Biochemist: The target is a bacterial thioredoxin-like fold domain-containing protein, possibly just one domain of it: MTRIRLFTHPICQGCTEALALVEQLARSEPALEVEVISLATPRGRTMAQEAGVVVVPTLVVDGERFVGVPSWEELCTLVQRASRSGGAA

The starting design is a 71-residue minibinder: NNSMSPEEVAEFIRKEAAEVIDALLNSDDVSLQSIAIQLRRTVEQMIEEDPYAARKEFEKLRKVIEEKLAA

Predicted complex (target, then binder):
Amino acid sequence: MTRIRLFTHPICQGCTEALALVEQLARSEPALEVEVISLATPRGRTMAQEAGVVVVPTLVVDGERFVGVPSWEELCTLVQRASRSGGAA
Amino acid sequence: NNSMSPEEVAEFIRKEAAEVIDALLNSDDVSLQSIAIQLRRTVEQMIEEDPYAARKEFEKLRKVIEEKLAA
């Protein structure tokens, strides 16, 4: 099971694009677990601090981080690398 | 402070958010419409954490969004 964490904020430019891409991938990949974490909430701010996320949007997939809005190919590659455990757990 | 229950506070916030979301969705600006999508998700997360704290967090967010709608 692969978990995508998307750090976002409602008024963040680009965050809606990142969310749309992640949701599109999740629709085609039932094994993906998507967690949308808004910095507009206290819990979201705590999780961002713990993950070292300082800017939105940022995606974190099993320790792999992508800052900004990925292309579709970049998103797929990020998830595939995490799923293969290429980072030697 | 009023004597609203957590459920009453949550309902109040949802009603207020629905008004803001409707205004955003009715705009001609795709970026404002996109904020509406994020706002709905965020409001439910705020309410689930703590309805009373959510009231404060939503009011801060609402003010910024209303400024964008006025521009």

How does it sit?

Structural biologist: Every structure and binding verdict here comes from computation, not measurement. Binder helices 2 and 3 cover a target loop, with I35, Q38, T42 and L61 against its P10, and I35 and K68 against its I11. Binder R41 and E57 form salt bridges with target E23 and R45, respectively.

Biochemist: Taking that as the reference, would ordering E49D/E57D give me a better binder?

Structural biologist: No, an equivalent one is predicted. Both acids get shorter: D49 still touches target R43 but loses the hydrogen bond to its backbone, while D57 leaves target P42 but keeps the salt bridge. Binder M46 gains target T41, perhaps compensating. The reference stays.

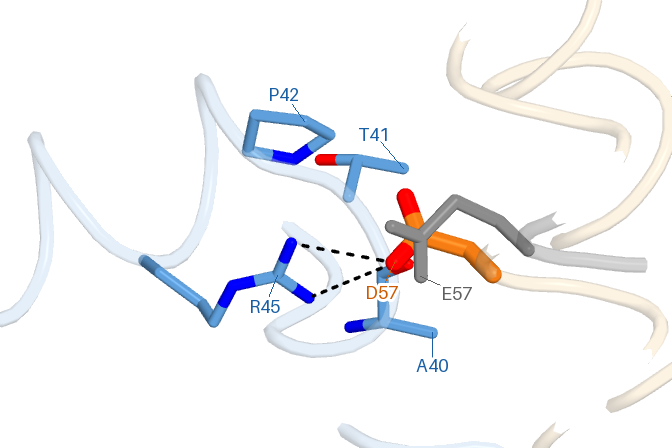
E57D beside target P42 and R45, with the old side chain gray, the new one orange and target residues blue. Only one of the repeated predictions is pictured each time, with dashes for its possible hydrogen bonds; only those that persist from model to model count as bonds in the text.

Biochemist: Is T42Y/E49T likely to reinforce the interaction?

Structural biologist: No, it is predicted to undermine it severely. Binder T42 rests on target P10 and E49 on target R43, but the variant cannot be placed reliably. Tyrosine may crowd the proline, though either mutation could be responsible.

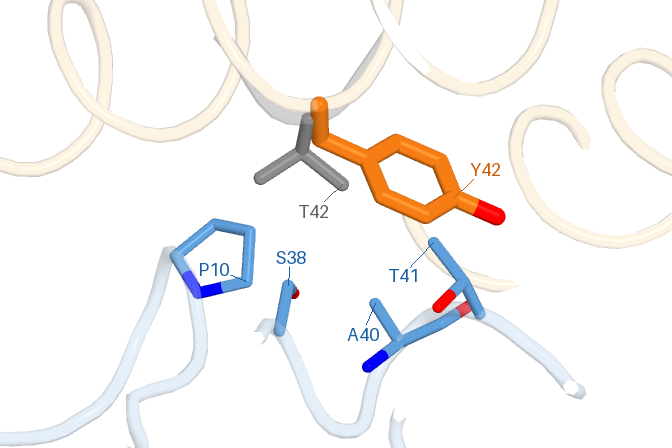
T42Y overlaid on the reference pose, near target P10 and S38.

Biochemist: How would binding shift with Q38N/Q45E?

Structural biologist: It is expected to weaken. In the reference, Q38 touches target P10 and Q45 hydrogen-bonds to the backbone of target V36. The new arrangement is uncertain, but asparagine may fall short, and glutamate cannot donate a hydrogen bond as glutamine can.

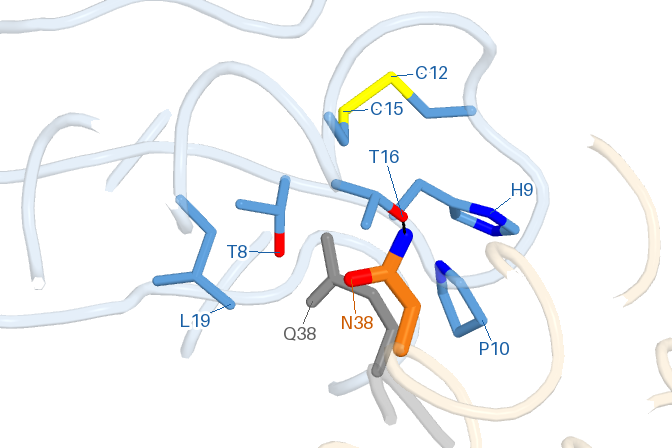
Q38N near target P10, C15 and T16.

Biochemist: Would Q38V/E57F bind better or worse than the reference?

Structural biologist: Far worse, by prediction, with no dependable placement. Valine offers less reach toward target P10 and suits helices less well, while phenylalanine cannot form the salt bridge to target R45. Both could contribute.

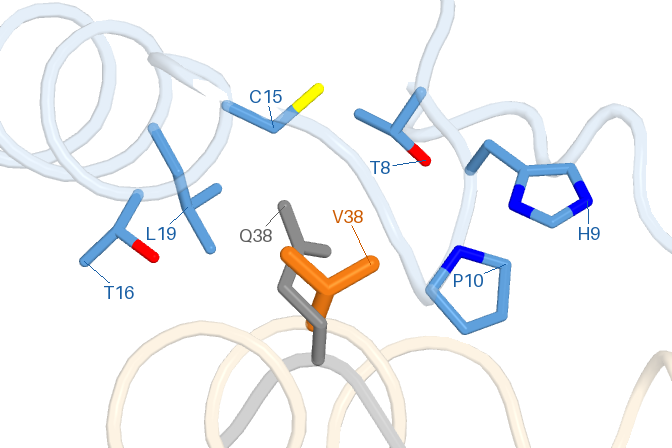
Q38V near target T8, P10 and L19.

Biochemist: Can you tell me whether L39K/E49D damages the interface?

Structural biologist: Yes, predicted binding suffers greatly, and the new contacts are unclear. E49D was tolerated alongside E57D, so suspicion falls on L39K. Binder L39 only grazes target P10, but a charge there might disturb the binder's own packing.

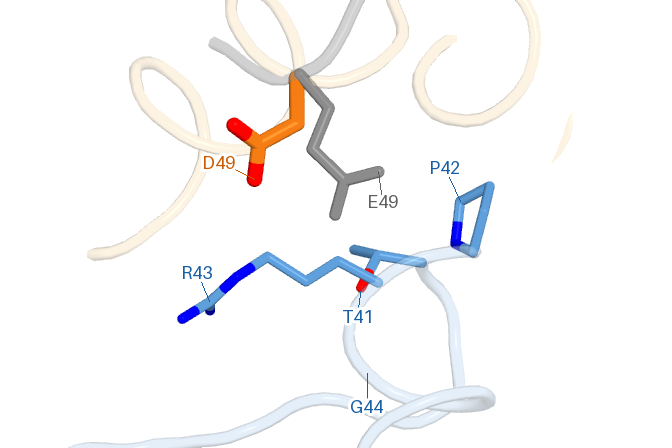
E49D superimposed on the reference pose, beside target P42 and R43.

Biochemist: Would S34I/T42R be a better binder to order?

Structural biologist: No, it is computed to be much worse. Binder S34 just brushes target T16, while T42 lies against target P10. The variant has no trustworthy pose, but a long, charged arginine may fit poorly beside that proline.

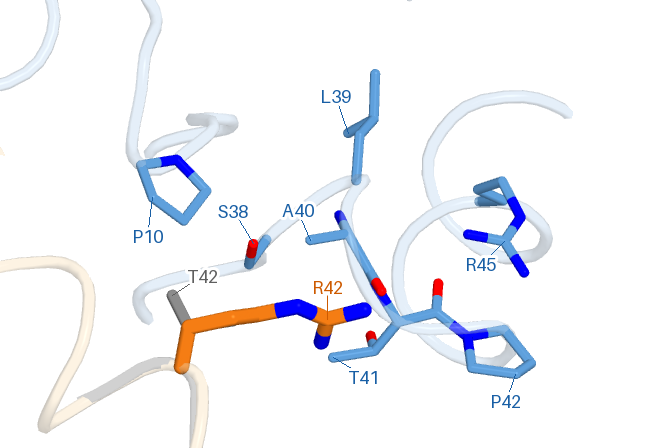
T42R laid onto the reference pose, near target P10, S38 and A40.

Biochemist: Is I35M likely to strengthen the interaction?

Structural biologist: No, predicted binding is left about as is. Methionine keeps target I11 but gives up P10. Meanwhile, binder T42 gains a hydrogen bond to target S38 and V64 reaches target I11, possibly balancing the loss. I35M is not kept.

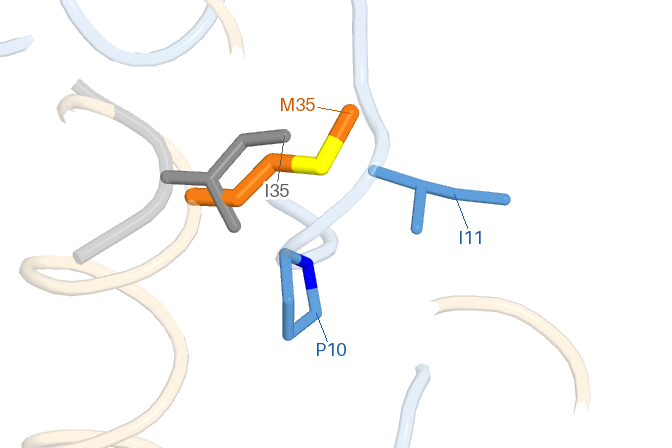
I35M beside target P10 and I11.

Biochemist: What happens to binding if the binder takes on R41F/T42W?

Structural biologist: It weakens in the prediction. Phenylalanine cannot replace R41's salt bridge to target E23, and tryptophan puts a large ring where threonine met target P10. Without a reliable pose, both explanations are tentative.

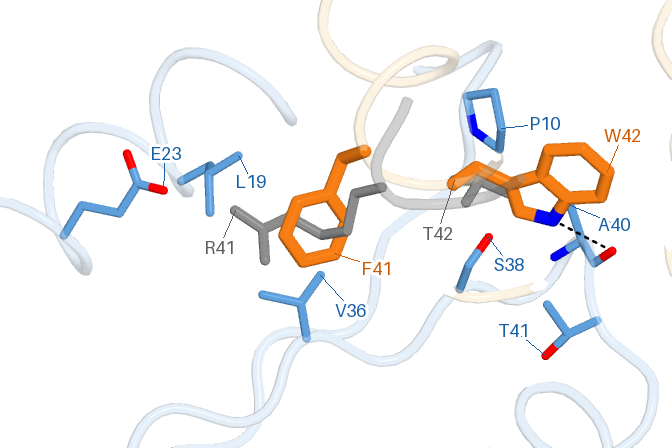
R41F/T42W near target P10, E23 and V36.

Biochemist: Would Q38M bind better or worse?

Structural biologist: Far better, the prediction says. Glutamine packed only against target P10, whereas methionine also reaches T8, C15, T16 and L19. Its flexible, nonpolar chain seems to fill a largely hydrophobic patch between strand, loop and helix. Binder I37 also gains target T16, and V64 gains target I11. This becomes the reference.

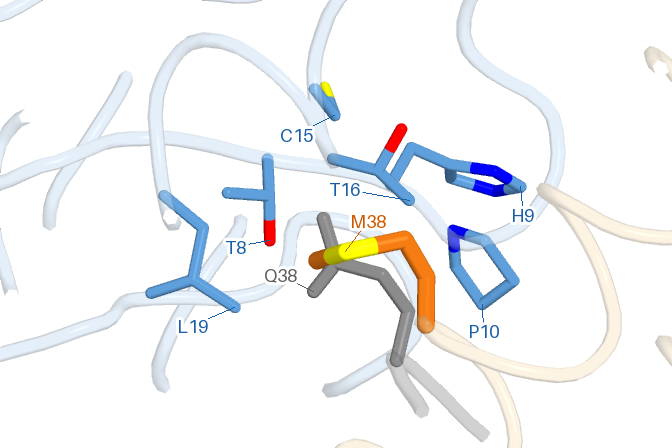
Q38M among target T8, P10, C15, T16 and L19.

Biochemist: Does adding I35M/E57M damage the interface?

Structural biologist: Yes, modelled binding suffers badly, and no clear pose emerges. I35M was neutral in the starting design, which suggests that losing E57's salt bridge to target R45 is costly, although E57M is not tested alone.

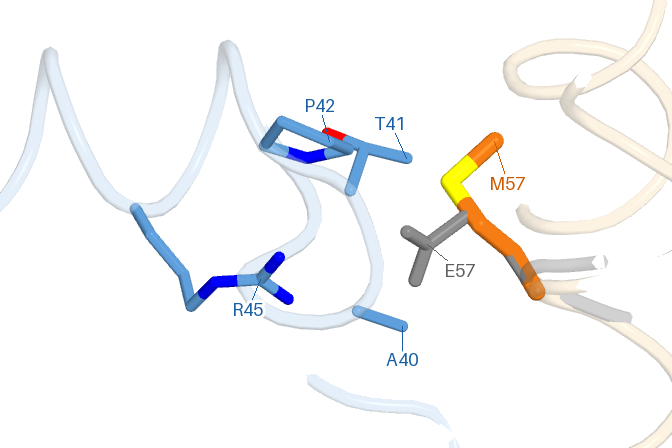
E57M beside target P42 and R45.

Biochemist: Would ordering S34H/M38Y improve on what I have?

Structural biologist: No, expect a much worse binder. Its placement is unresolved, but a rigid tyrosine may not fit where methionine threads between target P10 and L19. Histidine also adds bulk near target T16.

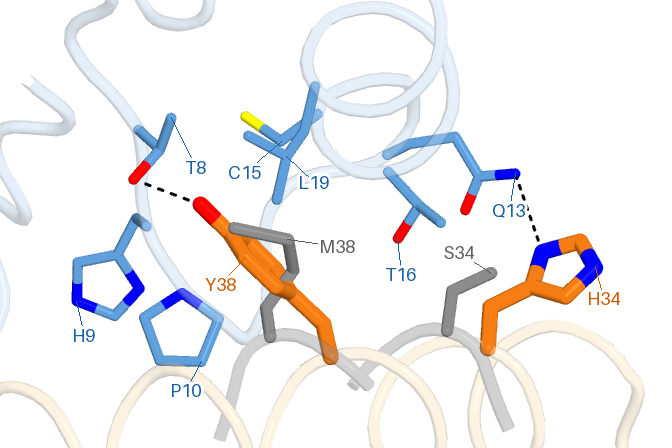
S34H/M38Y near target P10, Q13, T16 and L19.

Biochemist: Is the interaction likely to be reinforced by R41I/T42D?

Structural biologist: No, it is greatly undermined in the model. Binder I41 loses the salt bridge to target E23 and only skims L19 and V36. D42 still meets target P10 and hydrogen-bonds to target S38, but that may not repay the cost of partly burying a charge. This pair cannot separate the two effects.

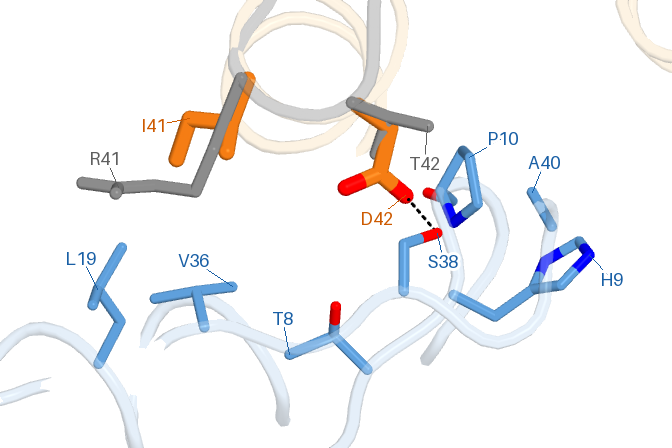
R41I/T42D near target P10, L19, V36 and S38.

Biochemist: How would binding shift with I35T?

Structural biologist: It is predicted to stay about level. Threonine keeps target P10 and hydrogen-bonds to its backbone, but loses I11, apparently an even trade. Binder Q45 also gains a hydrogen bond to the backbone of target S38. The reference still carries only Q38M.

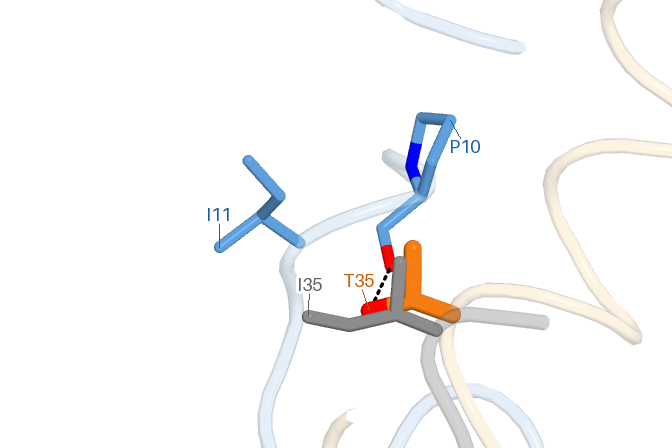
I35T beside target P10 and I11.

Biochemist: Would I35F/E57I bind better or worse than that reference?

Structural biologist: Much worse, as modelled. F35 leaves target P10 to lie along I11, C12 and Q13, while I57 loses the salt bridge and hardly reaches the target. Binder S31 gains a hydrogen bond to target Q13, but M38 loses target T16 and L19, and M46 loses target A40, suggesting that helix 2 is displaced.

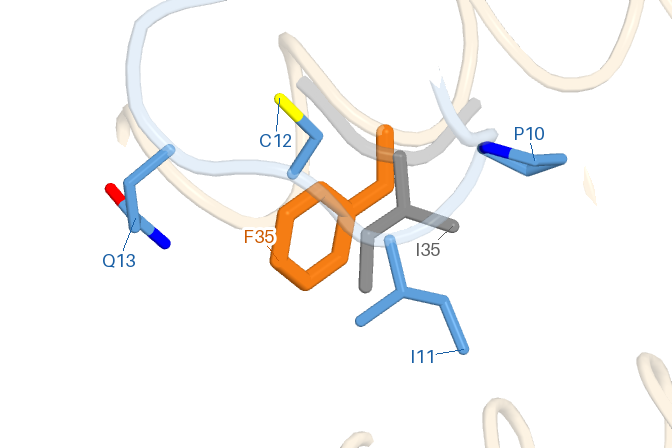
I35F near target P10, I11, C12 and Q13.

Biochemist: Can you tell whether I35T/K68L harms the interface?

Structural biologist: It does not; predicted binding benefits. T35 again bonds to the backbone of target P10, and L68 replaces lysine against target I11. Since I35T alone was neutral, K68L appears to make the difference, at least alongside T35. Leucine is plausibly a better partner for that nonpolar isoleucine. Both mutations join the reference.

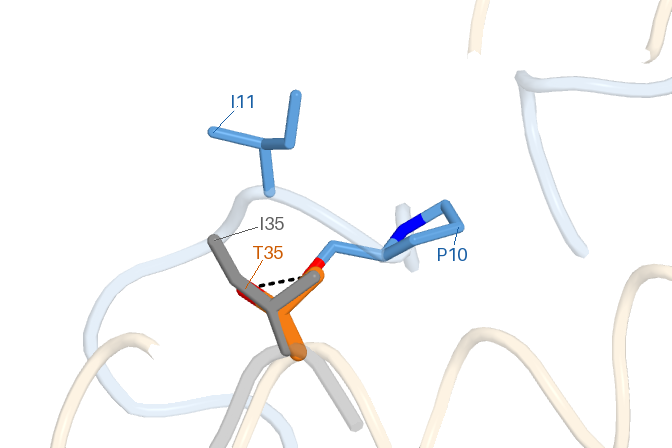
I35T with target P10 and I11.

Biochemist: Would ordering M38Q/L68K give me a better binder?

Structural biologist: No, a far worse one is predicted. Q38 touches target P10 and hydrogen-bonds to T16, but methionine's broad packing disappears, as do contacts from binder I37 and L39. K68 still meets target I11. Both reversions may hurt, and the new hydrogen bond seems a poor substitute for nonpolar packing.

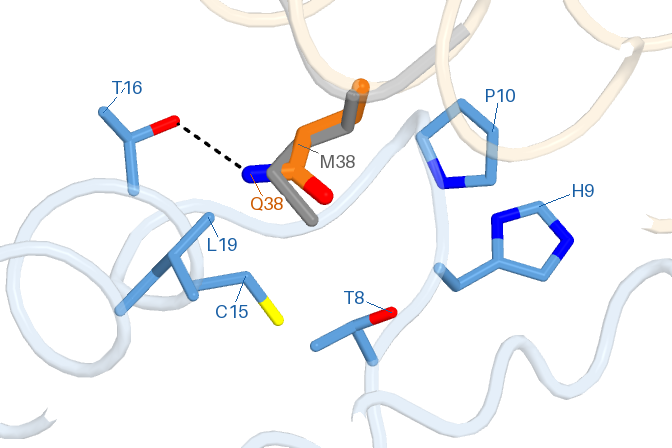
M38Q among target T8, P10, C15, T16 and L19.

Biochemist: Is R41I/A53T likely to reinforce the interaction?

Structural biologist: Yes, it is predicted to, and both mutations are kept. The contacts do not readily explain why. I41 gives up the salt bridge to target E23 and only grazes L19 and V36, while T53 makes a faint new contact with target P42. Binder Q45 gains a bond to the backbone of target S38, but M38 loses target L19. Neither mutation can take sole credit, though T42D now looks the likelier culprit in R41I/T42D.

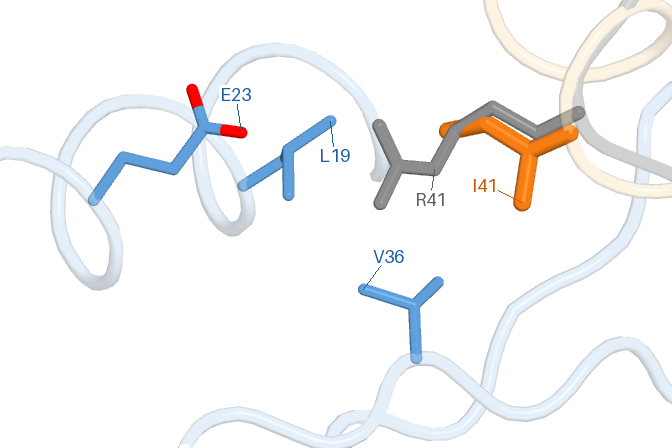
R41I near target L19, E23 and V36.

Biochemist: Which design is best overall?

Structural biologist: The one carrying I35T/Q38M/R41I/A53T/K68L, with a confidently modelled interface and far better predicted binding than the start: NNSMSPEEVAEFIRKEAAEVIDALLNSDDVSLQSTAIMLRITVEQMIEEDPYTARKEFEKLRKVIEELLAA

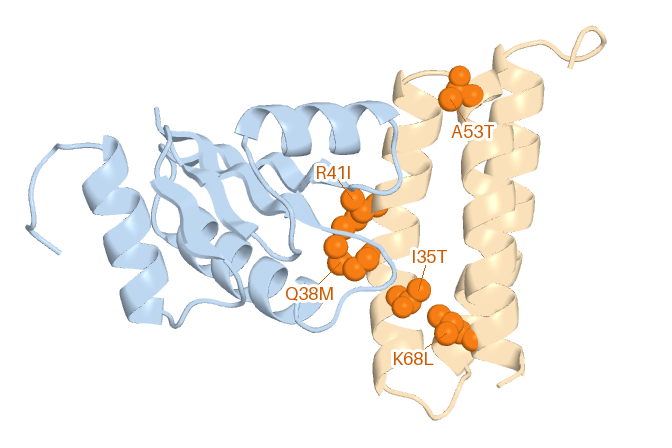
The final complex, with the target pale blue, the binder pale orange and side chains that differ from the start as orange spheres.

Biochemist: What does this target want from a binder?

Structural biologist: The predictions favor nonpolar packing around target P10 and I11. Methionine at binder position 38 gives the clearest gain, reaching target T8, P10, C15 and T16. Binder L39 and L61 also cover P10, while V64 and L68 meet I11. Position 35 accepts isoleucine, methionine or threonine.

Around that core, they favor keeping polar partners: binder T42 for target S38, Q45 for the target backbone at V36 and S38, and acids at 49 and 57 for target R43 and R45. The salt bridge from binder position 41 appears dispensable.

They disfavor bulk or charge at binder 42, lysine at 39, shorter or aromatic replacements at 38, phenylalanine at 35, and nonpolar residues at 57. Those warnings come from paired mutations, so each is less certain than the preference for methionine over glutamine at 38.